# A nanobody against a Corynebacterium helix-turn-helix regulator

A glutamate sits on one helix of this target, a charged side chain among a tyrosine, a valine, a leucine and an isoleucine. It belongs to a helix-turn-helix transcriptional regulator from Corynebacterium, and the binder designed against it was a nanobody. Every structure here was predicted, and every verdict on binding was computed from those models, with nothing measured.

Target sequence: MSDTFNALLRAQTEKDPAFAEVYERELKRIQTYDRIVNTIEEHRENLGLTKKRMAQDSGIPYSSVRRLLTSSGREVNPTVGTLADLAASVNLRLTLEPDAERLETHS

Starting nanobody: QVQLQESGGGLVQAGGSLRLSCAASGYSGGFFFMGWYRQAPGKEREFVAAIFVGDAIGYADSVKGRFTISRDNAKNTVYLQMNSLKPEDTAVYYCAAFRYGPNPTDYWGQGTQVTVSS

The two are predicted to dock like this:
């Protein structure tokens, strides 16, 4: 990312708190997506499963499996059901955990 | 290689409208955001509008209510509808896109001139 772009983006986020809030929310969403997908892919590799076999086992089309697992940020809106089916195919389940950072800030 | 191509600029009278387009090629993934910046002669480049991968939209205060950004995902293209144009809107308008990932990268178009006559 260029120094010019970083400076323009920083100036906008400092000038406009509403823009900053949207920017940070969207960044958090894509980082969460990346973490989920990378964990699923790591487990697929550890099990020695091909993406084609994962598609067969999960019932998700092969083209969708390949697309979801090969590029961060590319497919940003799979359904929860799709993510759950992918996770189950590699012996994972989706759960929610408390956000330790937010719990610490409220006390 | 990612390329951004702007179109739709030109000369228009105050109160008029223009529609800018920015087509992205050489990348089939989603950008974290795409949007528009502008630069008038002798001034710094400033933010105009952006649309994020999650469809959230941001506008600069100076254009809120007059400009509308939109996206056609099938064509990998963003648009800026500019209404109620003022001489102060005169600038070169640049399309910008930001790719998130292990190698975060920004891309810029060559710019398209918008001139608003009084």
């Amino acid at each position: 990312m260029s120094d010019t772009f970083n400076a323009l983006l920083r100036a906008q986020t400092e000038k406009d708190p509403a823009f900053a809030e949207v920017y940070e929310r969207e960044l958090k969403r894509i980082q969460t997506y990346d973490r989920i997908v990378n964990t699923i892919e790591e487990h697929r590799e550890n099990l020695g499963l091909t993406k084609k076999r994962m598609a067969q086992d999960s019932g998700i089309p092969y083209s969708s499996v390949r697309r979801l697992l090969t590029s961060s940020g590319r497919e940003v809106n799979p359904t929860v059901g799709t993510l759950a089916d992918l996770a189950a195919s590699v012996n994972l389940r989706l759960t929610l955990e408390p956000d330790a950072e937010r719990l610490e800030t409220h006390s | 290689q990612v390329q951004l191509q702007e179109s739709g600029g030109g000369l228009v009278q105050a109160g008029g409208s223009l529609r800018l387009s920015c087509a992205a090629s050489g990348y089939s993934g989603g950008f974290f955001f795409m949007g528009w910046y502008r630069q008038a002669p002798g001034k710094e480049r400033e933010f105009v509008a952006a649309i994020f991968v999650g469809d959230a939209i941001g506008y600069a205060d100076s254009v809120k209510g007059r400009f509308t950004i939109s996206r056609d995902n099938a064509k990998n293209t963003v648009y800026l509808q500019m209404n109620s144009l003022k001489p102060e809107d005169t600038a070169v308008y640049y399309c910008a896109a930001f790719r998130y990932g292990p190698n975060p990268t920004d891309y810029w178009g060559q710019g398209t001139q918008v001139t608003v006559s009084s």

Numbering runs sequentially along each chain, without an antibody numbering scheme. Substitutions were always in the nanobody, and each variant was built on, and compared with, the best design so far, the incumbent.

In the starting model, the nanobody's F32, F52 and A56 gathered around that glutamate, the target's E26. Its CDR3 reached the target's N-terminus, while framework residues Y37, R45 and W108 lay against the target's L8.

## The N-terminus and the glutamate's helix

The variant carrying A56K, G58S, F98K and D106E ranked worse. F98 had rested on the target's M1 and F5, and D106 had hydrogen-bonded to the target's S2. Putting a charge on that greasy patch or lengthening the acid may have hurt, but the variant had no reliable pose to show it.

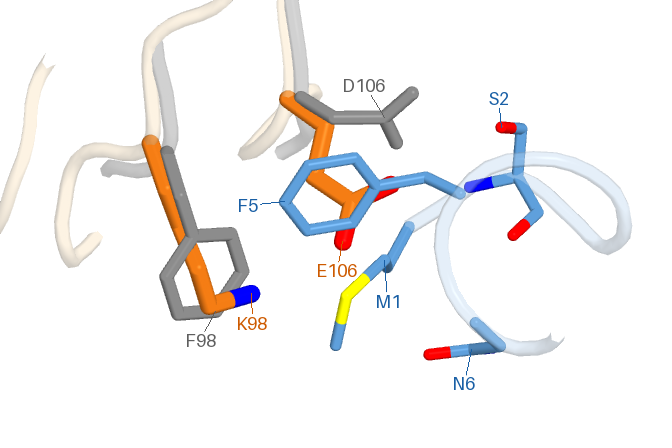
D106E and F98K overlaid on the earlier pose near target M1, S2 and F5, with old side chains gray, new ones orange and target residues blue. Throughout, dashed lines are the polar contacts of just the one model drawn; only those that persist from model to model count as bonds in the text.

Combining G29D, G30D, F52L and A56N ranked far worse. F52 had spread its ring over the target's F19, V22, Y23 and E26, a surface leucine would probably cover less fully. With no dependable complex predicted, the cost could not be divided among the substitutions.

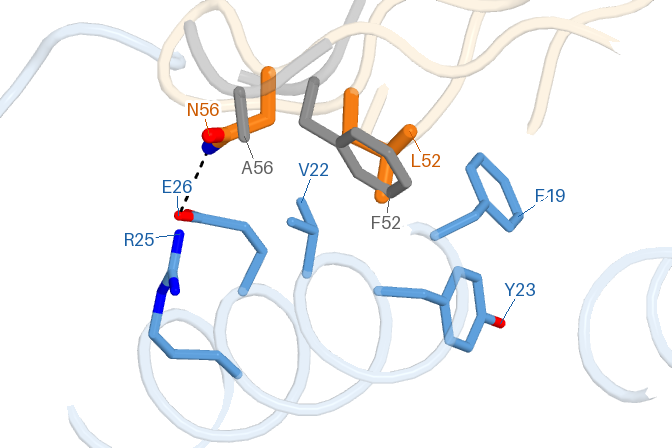
F52L and A56N beside target F19, V22, Y23 and E26.

The calculation disfavored F32Y, F33I, P102L and T105A. The two CDR3 positions had only grazed the target, whereas F32 had lain on the target's Y23, E26, L27 and I30, and F33 on its F5 and L9. Altering those rings was the likelier problem, though the new pose was uncertain.

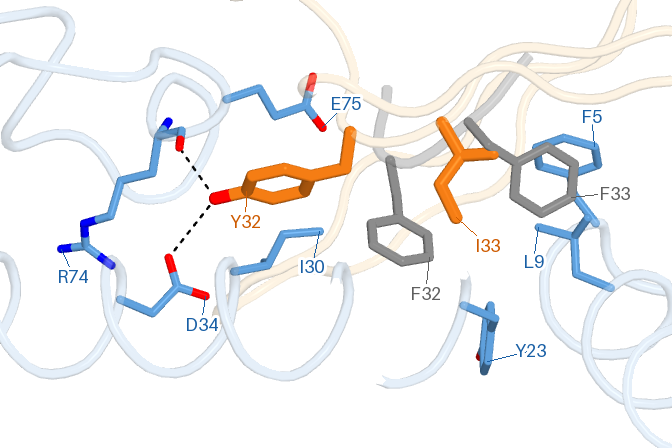
F32Y and F33I with target F5, L9, Y23 and I30.

G29E, F52Y, V53Y and P104N together ranked far worse. They added bulk at lightly touching positions, put a hydroxyl on F52 and replaced a proline whose backbone had bonded to the target's M1. Crowding was possible, but no trustworthy pose emerged.

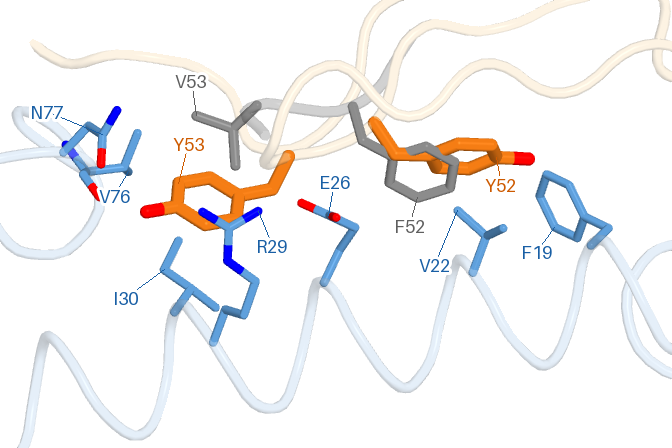
F52Y and V53Y laid onto the earlier pose near target V22, E26, R29 and I30.

On its own, Y100P was strongly disfavored. The tyrosine had leaned on the target's L27 and I30, and without it the prediction found no convincing placement. Proline removes a backbone NH and restricts the loop, which may have mattered more than losing the ring.

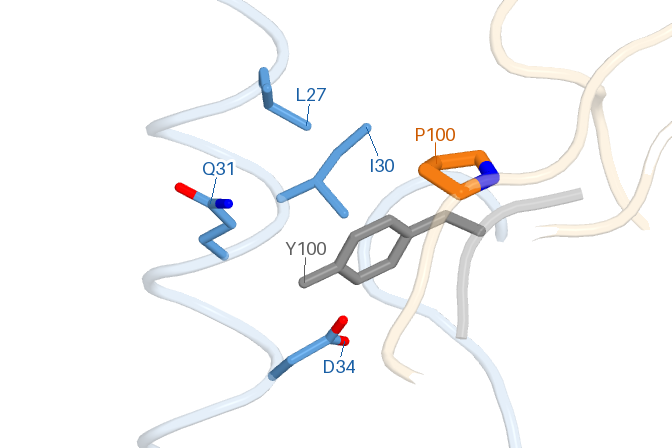
Y100P next to target L27, I30, Q31 and D34.

## The patch around the target's D16 and F19

F33Y with G58Y ranked better and became the incumbent. G58 had scarcely reached the target's F19, but Y58 packed against D16, A18 and F19 and hydrogen-bonded to D16. Y33 kept the target's F5 and traded L9 for F19. A close approach between like charges, the nanobody's D61 and the target's D16, also disappeared. Tyrosine plausibly suited this edge by offering both a ring and a hydrogen-bond donor, although neither substitution was tested alone.

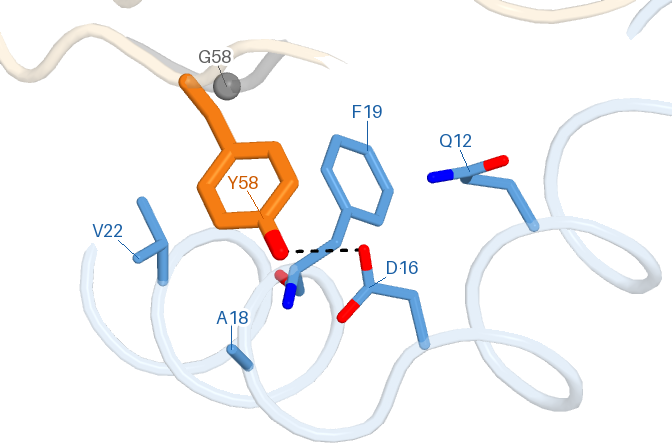
G58Y among target Q12, D16, A18, F19 and V22.

## CDR loops along the target's first helices

A variant with Y33M, V53P, G54N and D106G ranked far worse. It gave up the ring against the target's F5 and F19, along with the side chain that bonded to the target's S2. Either loss could have contributed; the models settled on no pose.

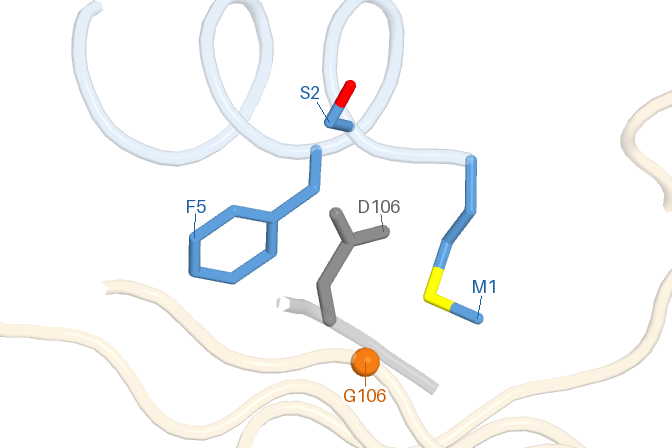
D106G beside target M1, S2 and F5.

The calculation strongly disfavored G30K with G54N. G30 had brushed the target's G73 and E75, and G54 its E26 and R29. Such light contacts did not explain the loss, and the new placement was unreliable. The loops may have needed glycine's flexibility.

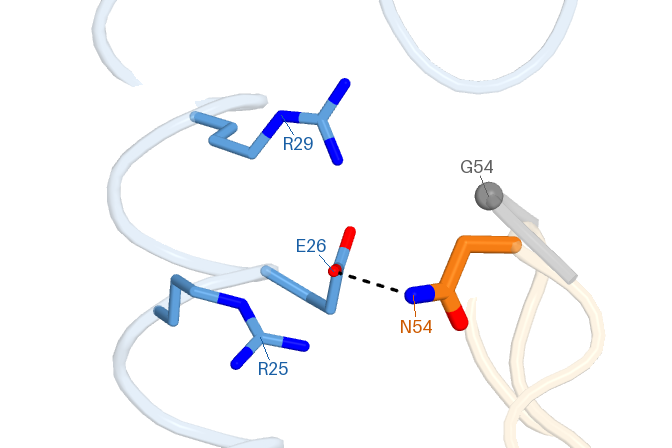
G54N near target R25, E26 and R29.

F32I alone ranked far worse, leaving no credible complex. The phenylalanine had spanned the target's Y23, E26, L27 and I30. Isoleucine is also hydrophobic, so the broad, flat shape of the ring probably mattered.

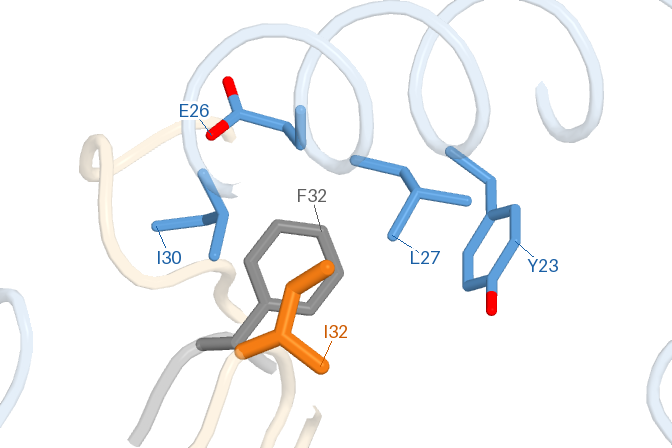
F32I against target Y23, E26, L27 and I30.

A56I was heavily disfavored too. Alanine had fitted against the target's E26, and isoleucine presumably brought too much hydrocarbon beside the carboxylate, though no firm pose confirmed this.

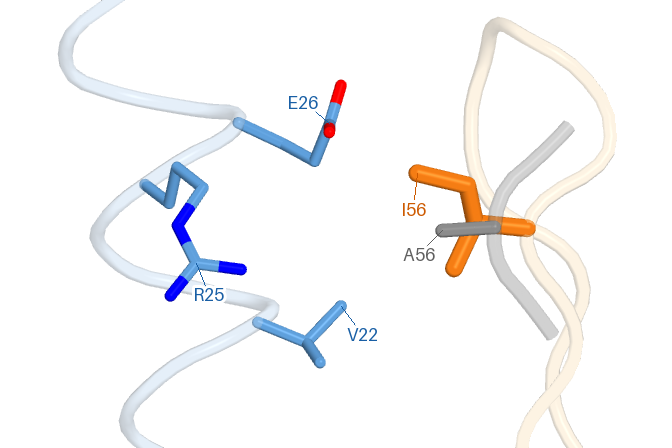
A56I beside target V22, R25 and E26.

Y58L ranked far worse and could not be placed with confidence. Leucine cannot make tyrosine's hydrogen bond to the target's D16 and offers no ring to its F19. The result supported a real role for Y58 without separating those two features.

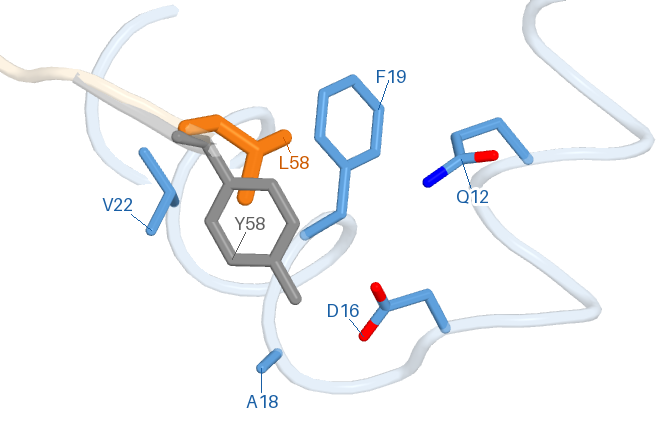
Y58L laid onto the earlier pose near target D16, A18 and F19.

The set F31Y, F32L, R99Y and Y100R ranked far worse. F31 and R99 had made no steady contact, but F32 and Y100 had both covered the target's L27 and I30. The pose was unresolved, though losing F32's ring echoed the F32I result.

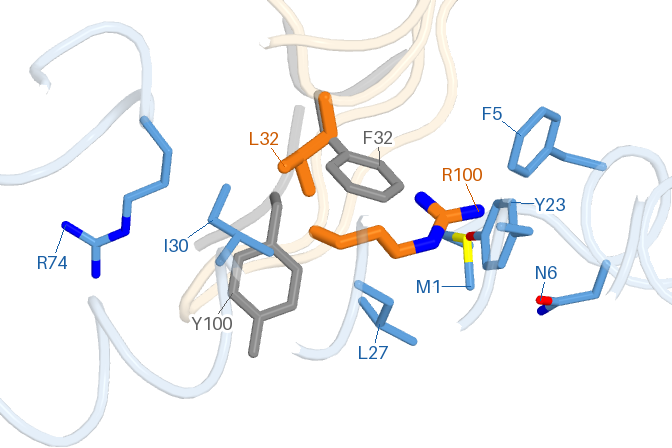
Y100R and F32L laid onto the earlier pose near target Y23, L27 and I30.

## CDR2 at the target's E26

F52S ranked worse. Serine hydrogen-bonded to the target's E26 but gave up the ring's packing on F19, V22 and Y23. The nanobody shifted, gaining contacts with the target's F5, L9 and R74, while its F47 left F19, its A56 left E26 and its Y58 lost the bond to D16. The new contacts apparently did not repay those losses.

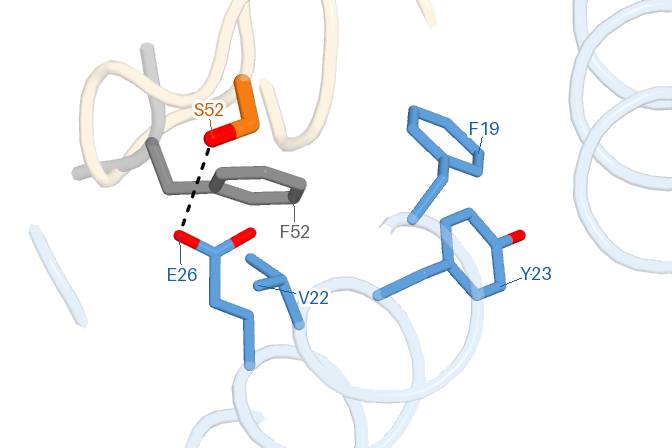
F52S with target F19, V22, Y23 and E26.

The calculation favored A56T, which was carried forward. Threonine kept alanine's packing against the target's E26 and added a hydrogen bond to it. Elsewhere, Y58 gained the target's V22, and D106 lost its packing on the target's M1. Since isoleucine, also branched, had fared badly here, threonine's small size and hydroxyl were the likely advantages.

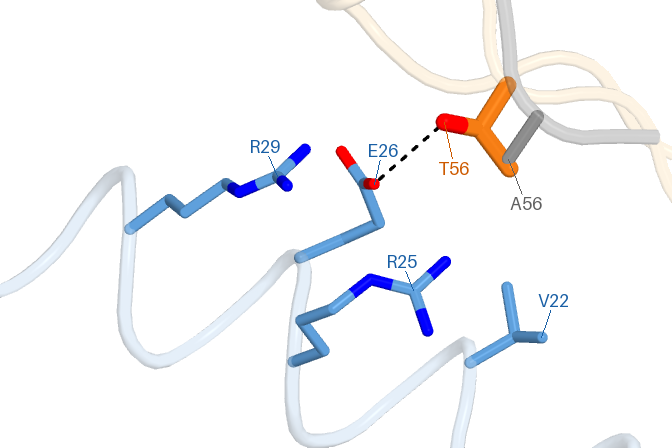
A56T beside target V22, R25, E26 and R29.

## CDR1, CDR3 and the stretch around the target's R74

F31I, F98I, R99N and Y100V ranked far better, giving a new incumbent. I31 still made no steady contact, and I98 kept the packing on the target's M1 and F5. N99 hydrogen-bonded to the target's R74, which arginine had not done. V100 retained the target's L27, let go of I30, Q31 and D34, and bonded to R74 through its backbone.

In CDR1, the backbones of S28, G29 and G30 gained bonds to the target's S72, S71 and R74 respectively, while Y33 left the target's F5. Smaller side chains and one less positive charge may have let the R74 stretch approach, but no substitution could be credited alone.

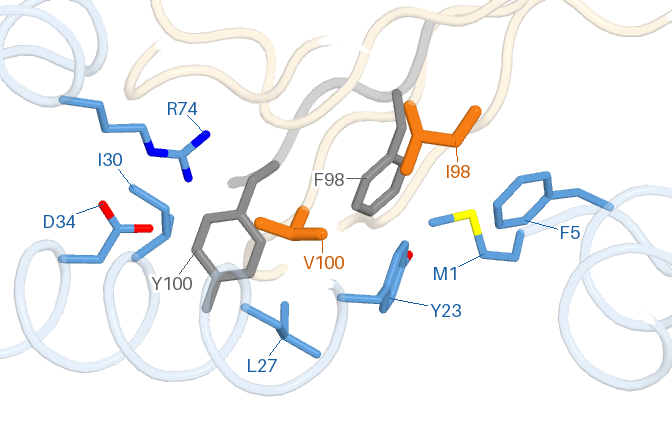
Y100V and F98I with target M1, F5, L27 and R74.

S28L, G29L, F52V and P104L ranked far worse, with no dependable pose. Leucines replaced residues whose backbones had bonded to the target's S72, S71 and M1, possibly reshaping the loops, and valine removed F52's ring.

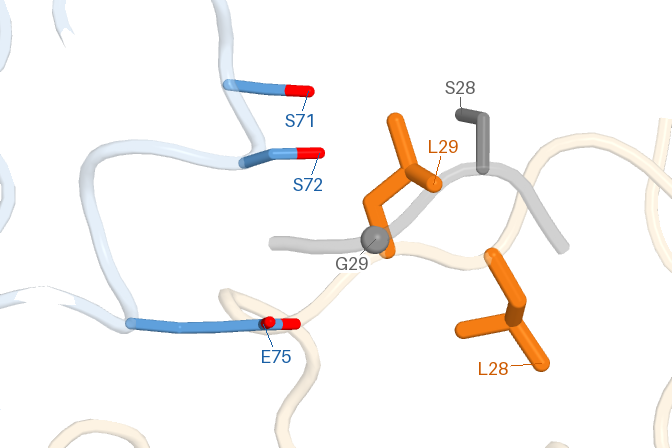
G29L and S28L laid onto the earlier pose near target S71, S72 and E75.

## What this target wants

The best design carried F31I, F33Y, A56T, G58Y, F98I, R99N and Y100V. It ranked far better than the start, with a confidently predicted interface.

Final nanobody: QVQLQESGGGLVQAGGSLRLSCAASGYSGGIFYMGWYRQAPGKEREFVAAIFVGDTIYYADSVKGRFTISRDNAKNTVYLQMNSLKPEDTAVYYCAAINVGPNPTDYWGQGTQVTVSS

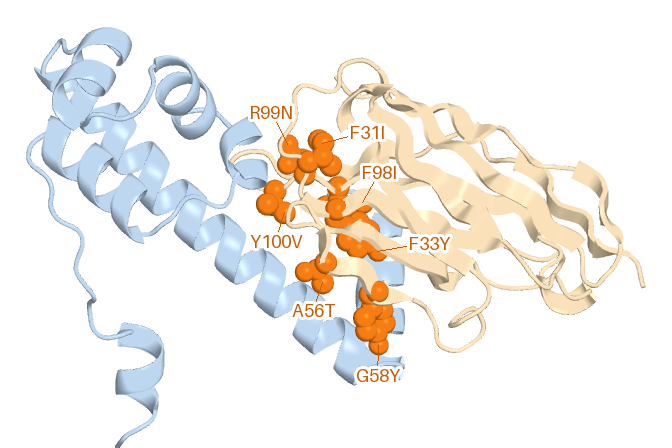
The final complex, with the target pale blue, the nanobody pale orange and side chains that differ from the start as orange spheres.

The predictions favored phenylalanines at nanobody positions 32 and 52, covering the helix around the target's E26. They favored a small hydroxyl-bearing residue at 56 to bond to that glutamate, and tyrosine at 58 to bridge the target's D16 and F19.

With less certainty, since they were tested only in groups, they favored tyrosine at 33, compact hydrophobic residues at 98 and 100, and asparagine at 99 facing the target's R74. The small residues at nanobody positions 28 to 30 supplied backbone bonds to the same stretch. P104 and D106 held the target's N-terminus, and the untouched framework covered its F5, L8 and Q12.

The calculation disfavored isoleucine at 32 or 56, serine at 52, leucine at 58 and proline at 100. Every variant that replaced G29, G30 or G54 also ranked far worse, though always with other substitutions present. Overall, the models preferred hydrogen bonds added around the edges while the rings at 32 and 52 stayed in place.